The target is a DUF1508 domain-containing protein from Neisseriaceae, and the sequence shown may be a single domain of it.

Target sequence: MSGKFEISASSNGKFLFNLKARNGQVILTSQLFDSLHHAVEAAQALQQDNKLADRIHRKVSTAGEPYFSIHGDGDKVIARSQMYSSNTAMEKGIDSVLEHAPQALLVDTTAE

The site spans several strands and their adjoining loops. On the target it includes Leu16, Thr29 and Leu32, the loop around Gly24, the stretch from Ser61 to Tyr67, and Arg80 to Ser85. The binder is a helical miniprotein of 92 residues.

Starting binder: DREEKIAILKRLKRMLREAEVDQDLRNRLIMAYNAAMFAVDNEDNEEEEKQYKEEYEYFESDVEDLLESIEDEEIKKLVKKFLKLSKKVLKR

A model of the two together, with the target as the first chain:
């Protein structure tokens, strides 16, 4: 069973992707993109990156919650996880991303 | 006040942890929470703060559209309170 890179759009013409695990949990949310094409390319880039683990940066929020981000070229943040209750939960989230991203189906949910 | 915003964010996280909502709604609330948190994290950078507020508005609109389809009145009340507190964090 595979996860999904779901592409969605706002009424303001912006796009993003979410990586969902097989159980439906969102494990990554991307930055906003100006076009569907850019969102799709960014999702595909994460899916095809053989060194994705090297792009993961572990962080702590202002409220003290662990989370991680995925960085692209120039140390630019491409996507972020949810906030976790513990470092252990965060590490499981990282494992989930590495498991699901390579095989995830790309799903365009934008409305027509 | 940053200290007040952090207290509200902790309350929002507690609400998410304790809420008995389905995964789809939970995902949407988590994404709205994250955007609000990142806006607070980046208050000292005007450009980045604006970006995260835009992300929050994206997820807020998404959740507001879903509100009309929520049948459980307790869940609907929780979602409305969640969004109200989230907007307060963003100094609206």
């Amino acid at each position: 069973m595979s996860g999904k890179f779901e592409i969605s759009a706002s009424s303001n013409g912006k796009f993003l992707f979410n990586l969902k695990a097989r159980n439906g949990q969102v494990i990554l949310t991307s930055q906003l993109f100006d076009s569907l094409h850019h969102a799709v390319e960014a999702a595909q880039a994460l899916q095809q990156d053989n060194k994705l683990a090297d792009r993961i940066h572990r962080k702590v929020s202002t409220a003290g919650e662990p989370y991680f981000s995925i960085h692209g070229d120039g140390d630019k943040v491409i996507a972020r996880s949810q906030m976790y209750s513990s470092n252990t939960a965060m590490e499981k989230g990282i494992d989930s991303v590495l498991e699901h991203a390579p095989q995830a189906l790309l799903v365009d949910t934008t409305a027509e | 006040d940053r200290e007040e915003k952090i207290a509200i964010l902790k309350r929002l996280k507690r609400m998410l942890r304790e809420a008995e909502v389905d995964q789809d709604l939970r995902n949407r609330l988590i994404m709205a929470y994250n955007a609000a948190m990142f806006a607070v994290d980046n208050e000292d950078n005007e450009e980045e703060e604006k970006q995260y507020k835009e992300e929050y508005e994206y997820f807020e609109s998404d959740v507001e559209d879903l509100l009309e389809s929520i049948e459980d009145e307790e869940i609907k009340k929780l979602v409305k309170k969640f969004l109200k507190l989230s907007k307060k964090v963003l100094k609206r």

None of these binders has been made or tested; all structures and outcomes are computed. Each mutant is built on the best design so far, called the parent, and compared with it. Substitutions and numbered positions always refer to the binder.

## Mutant 1: Q23M+Y33H+Y52E

In the parent, binder Gln23 rests against target Gln25, binder Tyr33 hydrogen-bonds to target Glu65 and touches Met83, and binder Tyr52 hydrogen-bonds to target Arg80. Relative to the parent, these substitutions give an equivalent predicted binder and are not kept.

Binder Met23 shifts to target Gly24, binder His33 makes no lasting contact, and binder Glu52 forms a salt bridge with target Arg80. The new charge pair may offset the loss at position 33.

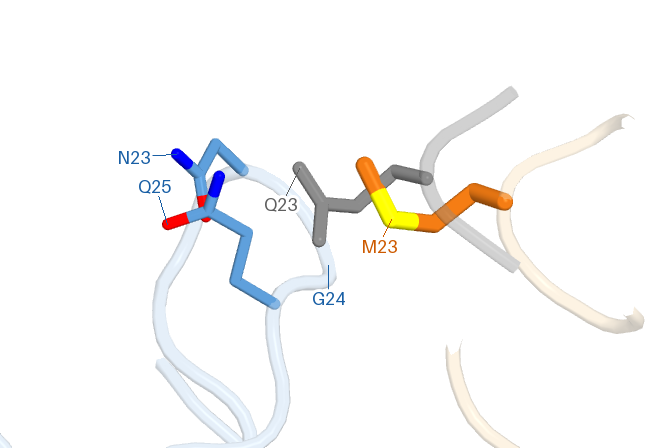
Q23M beside target Asn23, Gly24 and Gln25, with the old side chain gray, the new one orange and target residues blue. Throughout, dashed lines are the polar contacts of just the one model drawn; some don't hold up in repeat predictions, and the text doesn't count them.

## Mutant 2: E55S+F59Y

On helix 3, binder Glu55 lies against target Leu32, and binder Phe59 against target Leu16 and Thr29. In this mutant the modelled interaction is weakened, so the parent stands.

Binder Tyr59 keeps the ring's contacts and adds a hydrogen bond to target Asn18, but binder Ser55 scarcely reaches target Leu32, which also loses contact with binder Glu54. Either poorer cover of that leucine or the added ring hydroxyl could be responsible.

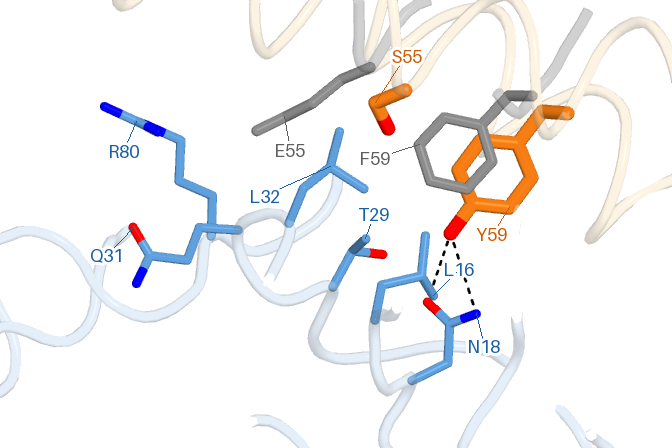
E55S+F59Y with target Leu16, Asn18, Thr29 and Leu32.

## Mutant 3: R2H+Y58D

Binder Arg2, on helix 1, hydrogen-bonds to target Thr62. Binder Tyr58 hydrogen-bonds to target Ser8 and Ala9 and contacts Ser10, Leu16 and Leu32. Under R2H+Y58D, predicted affinity holds steady, and the parent is retained.

Binder His2 touches target Thr62, while binder Asp58 engages only target Ser10, including by a hydrogen bond. The tyrosine may contribute less than its broad footprint suggests.

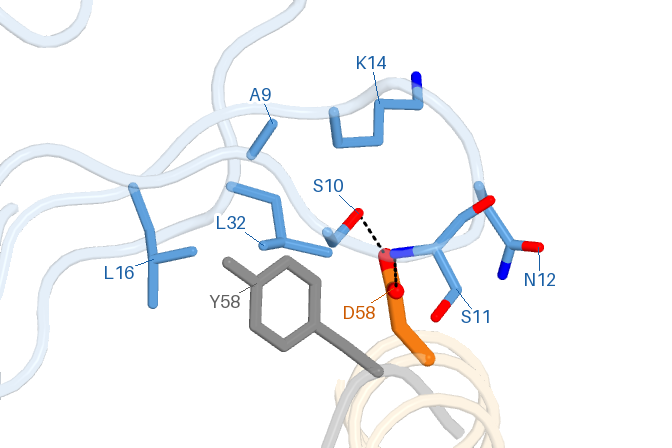
Y58D with target Ala9, Ser10, Leu16 and Leu32.

## Mutant 4: E55R

This substitution reverses the charge of binder Glu55, which touches target Leu32. Relative to the parent, it makes a poorer predicted binder and is dropped.

Binder Arg55 contacts target Gln31 and Leu32 but places a positive charge near target Arg80. Repulsion probably outweighs the added packing.

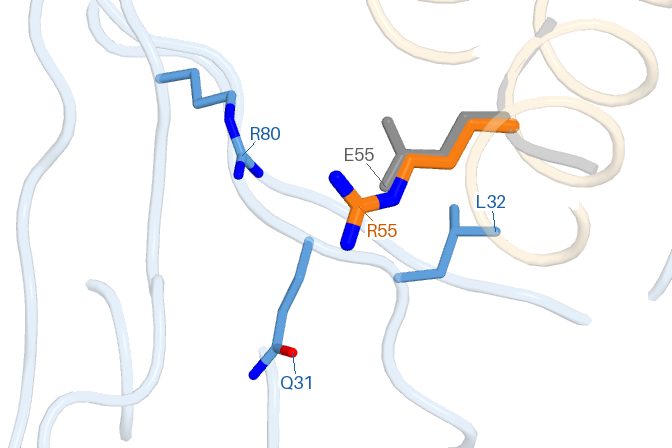
E55R with target Gln31, Leu32 and Arg80.

## Mutant 5: Y52D+Y58F

Binder Tyr52 leans on and hydrogen-bonds to target Arg80, while binder Tyr58 hydrogen-bonds to the target strand at Ser8 and Ala9. In this mutant the computed interaction is strengthened, and it becomes the parent.

Binder Asp52 forms a salt bridge with target Arg80. Binder Phe58 gives up the hydrogen bonds but covers the same patch. Charge pairing and no longer having to shed water from a hydroxyl are both plausible gains, but their shares cannot be separated.

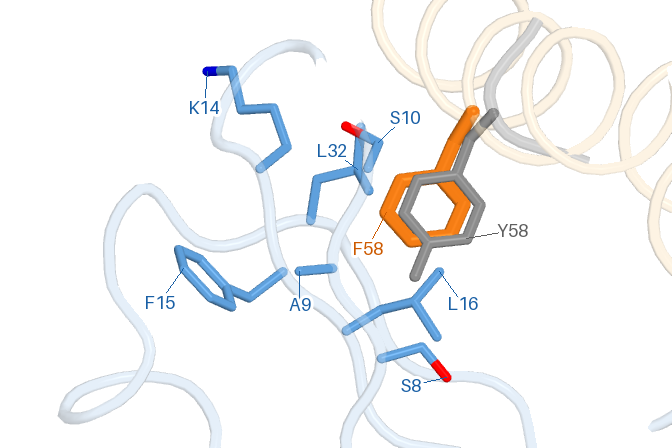
Y58F with target Ser8, Ala9, Ser10, Leu16 and Leu32.

## Mutant 6: F58M

Binder Phe58 covers target Ser8, Ala9, Ser10, Leu16 and Leu32. Under F58M, expected affinity is about unchanged, and phenylalanine stays.

Binder Met58 reaches all of these except target Leu32, which binder Glu55 now touches. An aromatic ring appears dispensable here.

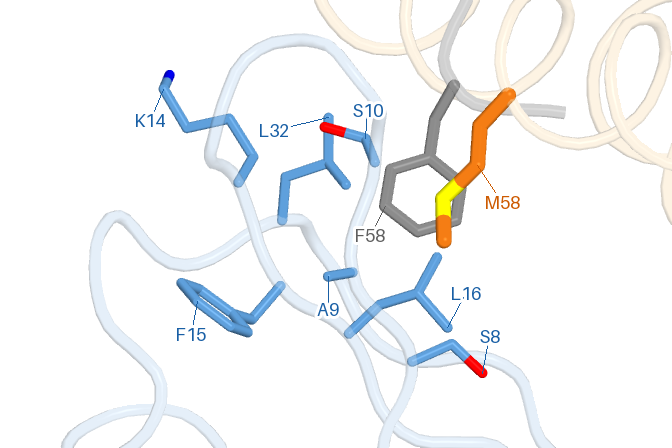
F58M with target Ser8, Ala9, Ser10, Leu16 and Leu32.

## Mutant 7: K13H

Binder Lys13, on helix 1, forms a salt bridge with target Glu65. K13H yields a binder predicted to match the parent and is not adopted.

Binder His13 hydrogen-bonds to the same glutamate, suggesting that a full positive charge is not needed at this position.

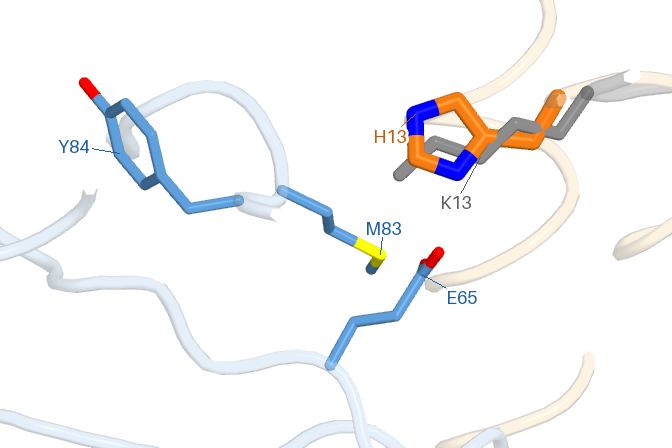
K13H with target Glu65, Met83 and Tyr84.

## Mutant 8: N34A

Binder Asn34, on helix 2, only grazes target Ser81, Gln82 and Met83. In the N34A mutant the predicted interaction is strengthened, and the substitution is carried forward.

Binder Ala34 itself just brushes target Met83, but binder Ile30 now meets target Gln82 and binder Tyr33 settles against target Glu65. A small, helix-favoring residue probably lets its neighbors seat more closely.

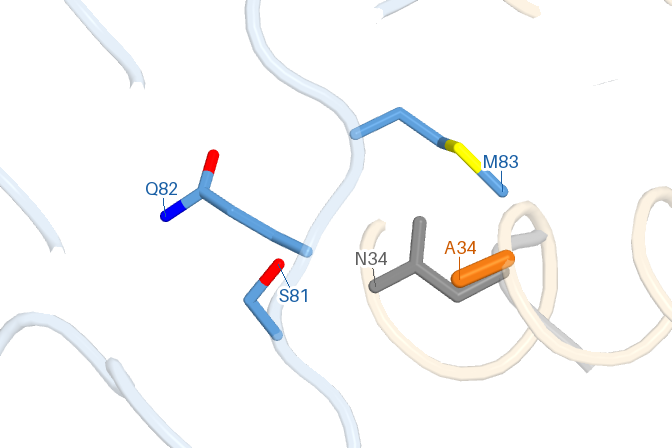
N34A with target Ser81, Gln82 and Met83.

## Mutant 9: A34E

Binder Ala34 has only marginal contact with target Met83. Under A34E, computed affinity falls sharply, and alanine stays.

Binder Glu34 contacts target Gln82 and Met83 and hydrogen-bonds to the latter's backbone. However, binder Ile30 parts from target Gln82, and binder Tyr33 from target Glu65. The larger, charged side chain seems to make its contacts at its neighbors' expense.

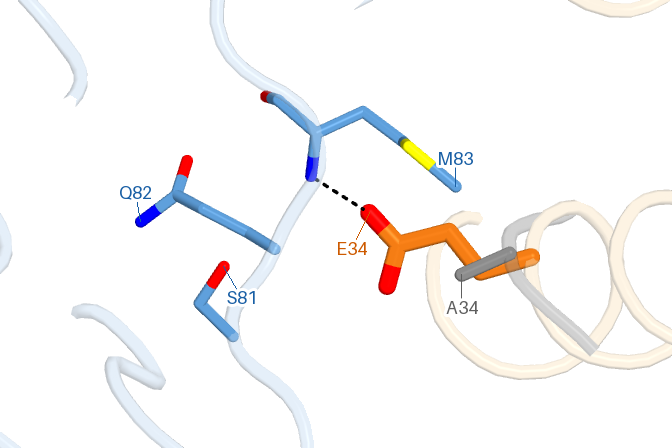
A34E with target Ser81, Gln82 and Met83.

## Mutant 10: R2L+A34R+E55A

Binder Arg2 hydrogen-bonds to target Thr62, binder Ala34 sits near target Met83, and binder Glu55 forms a salt bridge with target Arg80 in this parent. Together the substitutions make a far poorer predicted binder and are discarded.

Binder Leu2 still touches target Thr62, but binder Ala55 cannot keep the salt bridge. Binder Arg34 reaches target Gln82 and the Val26 backbone, while binder Ile30 and Tyr33 lose packing. The resemblance to A34E suggests crowding, although the other substitutions may contribute.

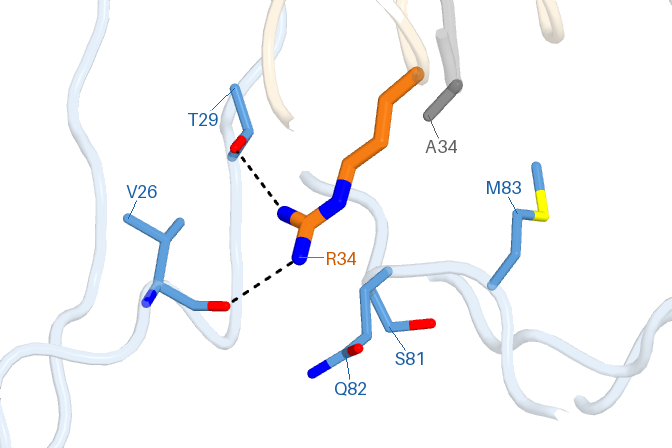
A34R with target Val26, Gln82 and Met83.

## Mutant 11: Q23M+D52E

Binder Gln23 skims target Gly24 and Gln25, and binder Asp52 pairs with target Arg80. In this mutant the modelled interaction is weakened, leaving the parent in place.

Binder Met23 rests on target Gly24, and binder Glu52 preserves the salt bridge. The contacts do not explain the decline.

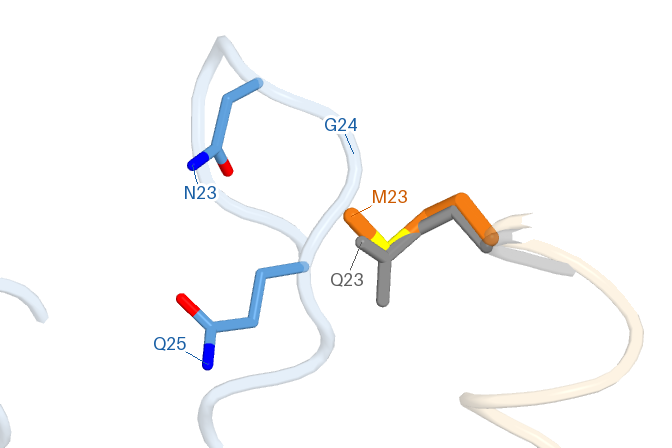
Q23M with target Asn23, Gly24 and Gln25.

## Mutant 12: M37L+D41L

On helix 2, binder Met37 contacts target Ser61, Ala63 and Met83, and binder Asp41 hydrogen-bonds to the backbone and side chain of target Thr62. Under M37L+D41L, predicted affinity drops steeply, and neither substitution is kept.

Binder Leu37 retains only target Met83, and binder Leu41 only target Ser61. Binder Tyr33 also loses target Glu65. A leucine side chain cannot replace the aspartate's hydrogen bonds, a likely cause that this pair does not isolate.

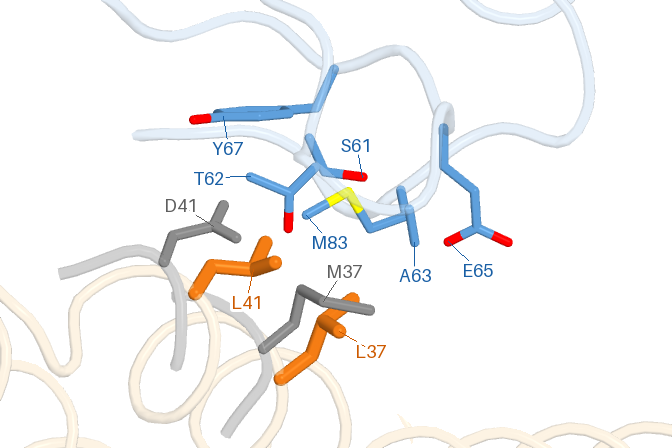
M37L+D41L with target Ser61, Thr62, Ala63 and Met83.

## Mutant 13: I30N+E55Q

Binder Ile30 lies against target Gln82, and binder Glu55 forms a salt bridge with target Arg80. Relative to the parent, I30N+E55Q makes a better predicted binder, which takes its place.

Binder Asn30 hardly meets target Gln82, while binder Gln55 hydrogen-bonds to target Arg80 and the Ser30 backbone. An amide both donates and accepts hydrogen bonds, which may suit this spot, though either substitution could account for the gain.

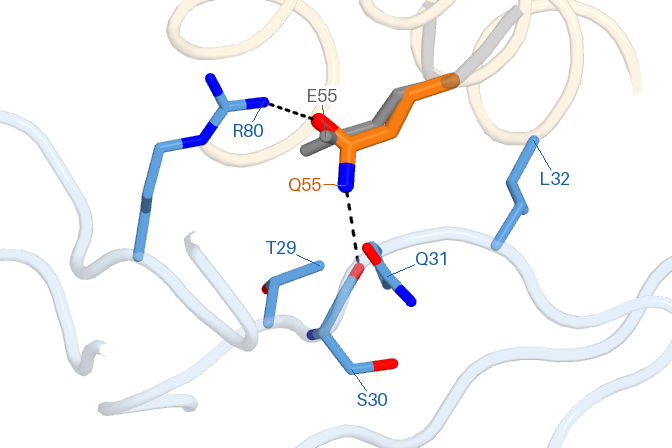
E55Q with target Ser30, Leu32 and Arg80.

## Mutant 14: I6L+K13H+M37T

Binder Ile6 touches target Thr62 and Ala63, binder Lys13 engages target Glu65 and the Met83 backbone, and binder Met37 spans target Ser61, Ala63 and Met83. In this mutant the computed interaction is strengthened, and all three substitutions are carried forward.

Each new residue touches less: binder Leu6 keeps target Ala63, binder Thr37 keeps target Met83, and binder His13 has no persistent partner. Meanwhile, binder Lys10 gains a hydrogen bond to the target Ala63 backbone, and binder Arg14 a salt bridge with target Glu65. The benefit may come from helix 1 resettling so that other side chains engage.

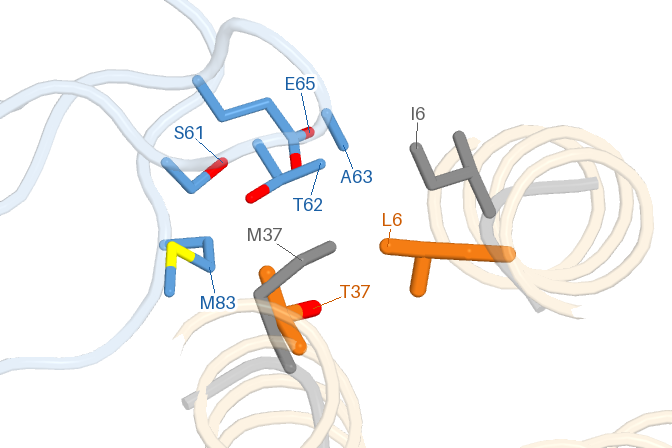
I6L+M37T with target Ser61, Thr62, Ala63 and Met83.

## Mutant 15: A34Q+D52N

Binder Ala34 now nestles against target Met83, and binder Asp52 pairs with target Arg80. Under A34Q+D52N, expected affinity goes down greatly, so the parent stands.

Binder Gln34 hydrogen-bonds to the target Ser81 backbone. Binder Asn52 disengages and binder Gln55 loses its bond to target Arg80, although binder Glu48 picks up that arginine. Added bulk at position 34 and lost charge at position 52 may both matter.

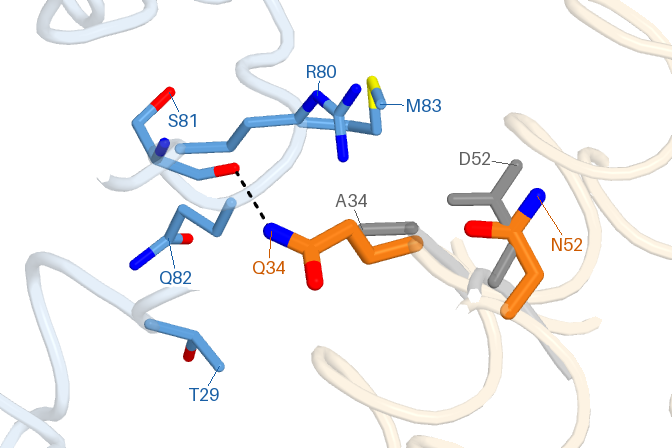
A34Q+D52N with target Arg80, Ser81, Gln82 and Met83.

## Mutant 16: R17W+A34T+D41T

Binder Arg17 forms a salt bridge with target Glu65 and contacts Ser85 and the Met83 backbone. Binder Ala34 touches target Met83, and binder Asp41 hydrogen-bonds to target Thr62. Relative to the parent, the mutant is a much poorer predicted binder and is set aside.

Binder Thr41 preserves the hydrogen bonds, but binder Trp17 loses the arginine's partners. Binder Thr34 meets target Gln82 as binder Asn30 leaves it. Lost charge pairing and crowding at position 34 are both plausible causes.

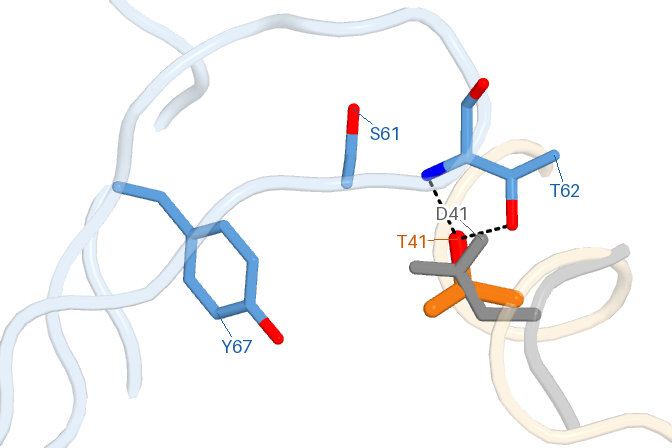
D41T with target Ser61, Thr62 and Tyr67.

## The resulting design

The best design is mutant 14, which carries I6L+K13H+I30N+N34A+M37T+Y52D+E55Q+Y58F. It is predicted to bind far better than the starting design, and its interface is modelled with confidence.

Final binder: DREEKLAILKRLHRMLREAEVDQDLRNRLNMAYAAATFAVDNEDNEEEEKQDKEQYEFFESDVEDLLESIEDEEIKKLVKKFLKLSKKVLKR

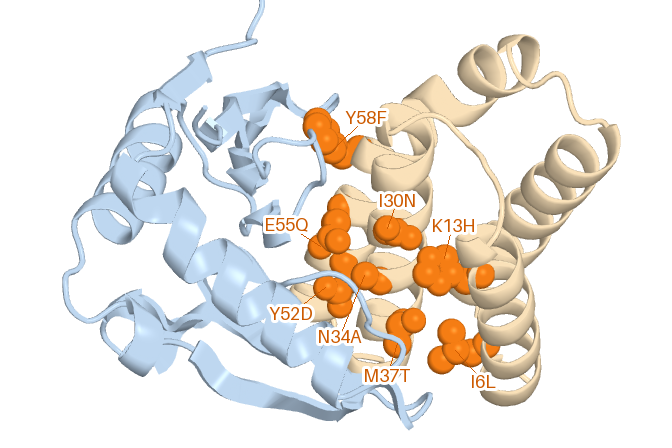
The final complex, with the target pale blue, the binder pale orange and side chains that differ from the start as orange spheres.

## What the predictions favor

On helix 2, the clearest preference is for a small residue at position 34, facing target Met83. Alanine improves on asparagine, and every mutant that replaces the alanine with something larger fares far worse, though only glutamate does so alone. The favored design also keeps hydrogen bonds from binder Tyr33 to target Glu65 and from binder Asp41 to target Thr62. Binder Asn27 bonds to the target backbone, and binder Met31 and Phe38 supply nonpolar packing, but these three are never varied.

On helix 3, the predictions favor aspartate at position 52 and glutamine at position 55 as partners for target Arg80, with phenylalanines at positions 58 and 59 over target Leu16 and Thr29, respectively. Position 58 is fairly tolerant. On helix 1, they favor basic side chains at positions 10, 14 and 17 around target Glu65, while position 13 needs no charge. Most of these preferences rest on combined substitutions or on contacts alone.

The predictions argue against bulk at position 34, positive charge at position 55 and, less certainly, hydrophobic replacements at positions 17 and 41. They also caution against a side chain that gains contacts by displacing those of its neighbors.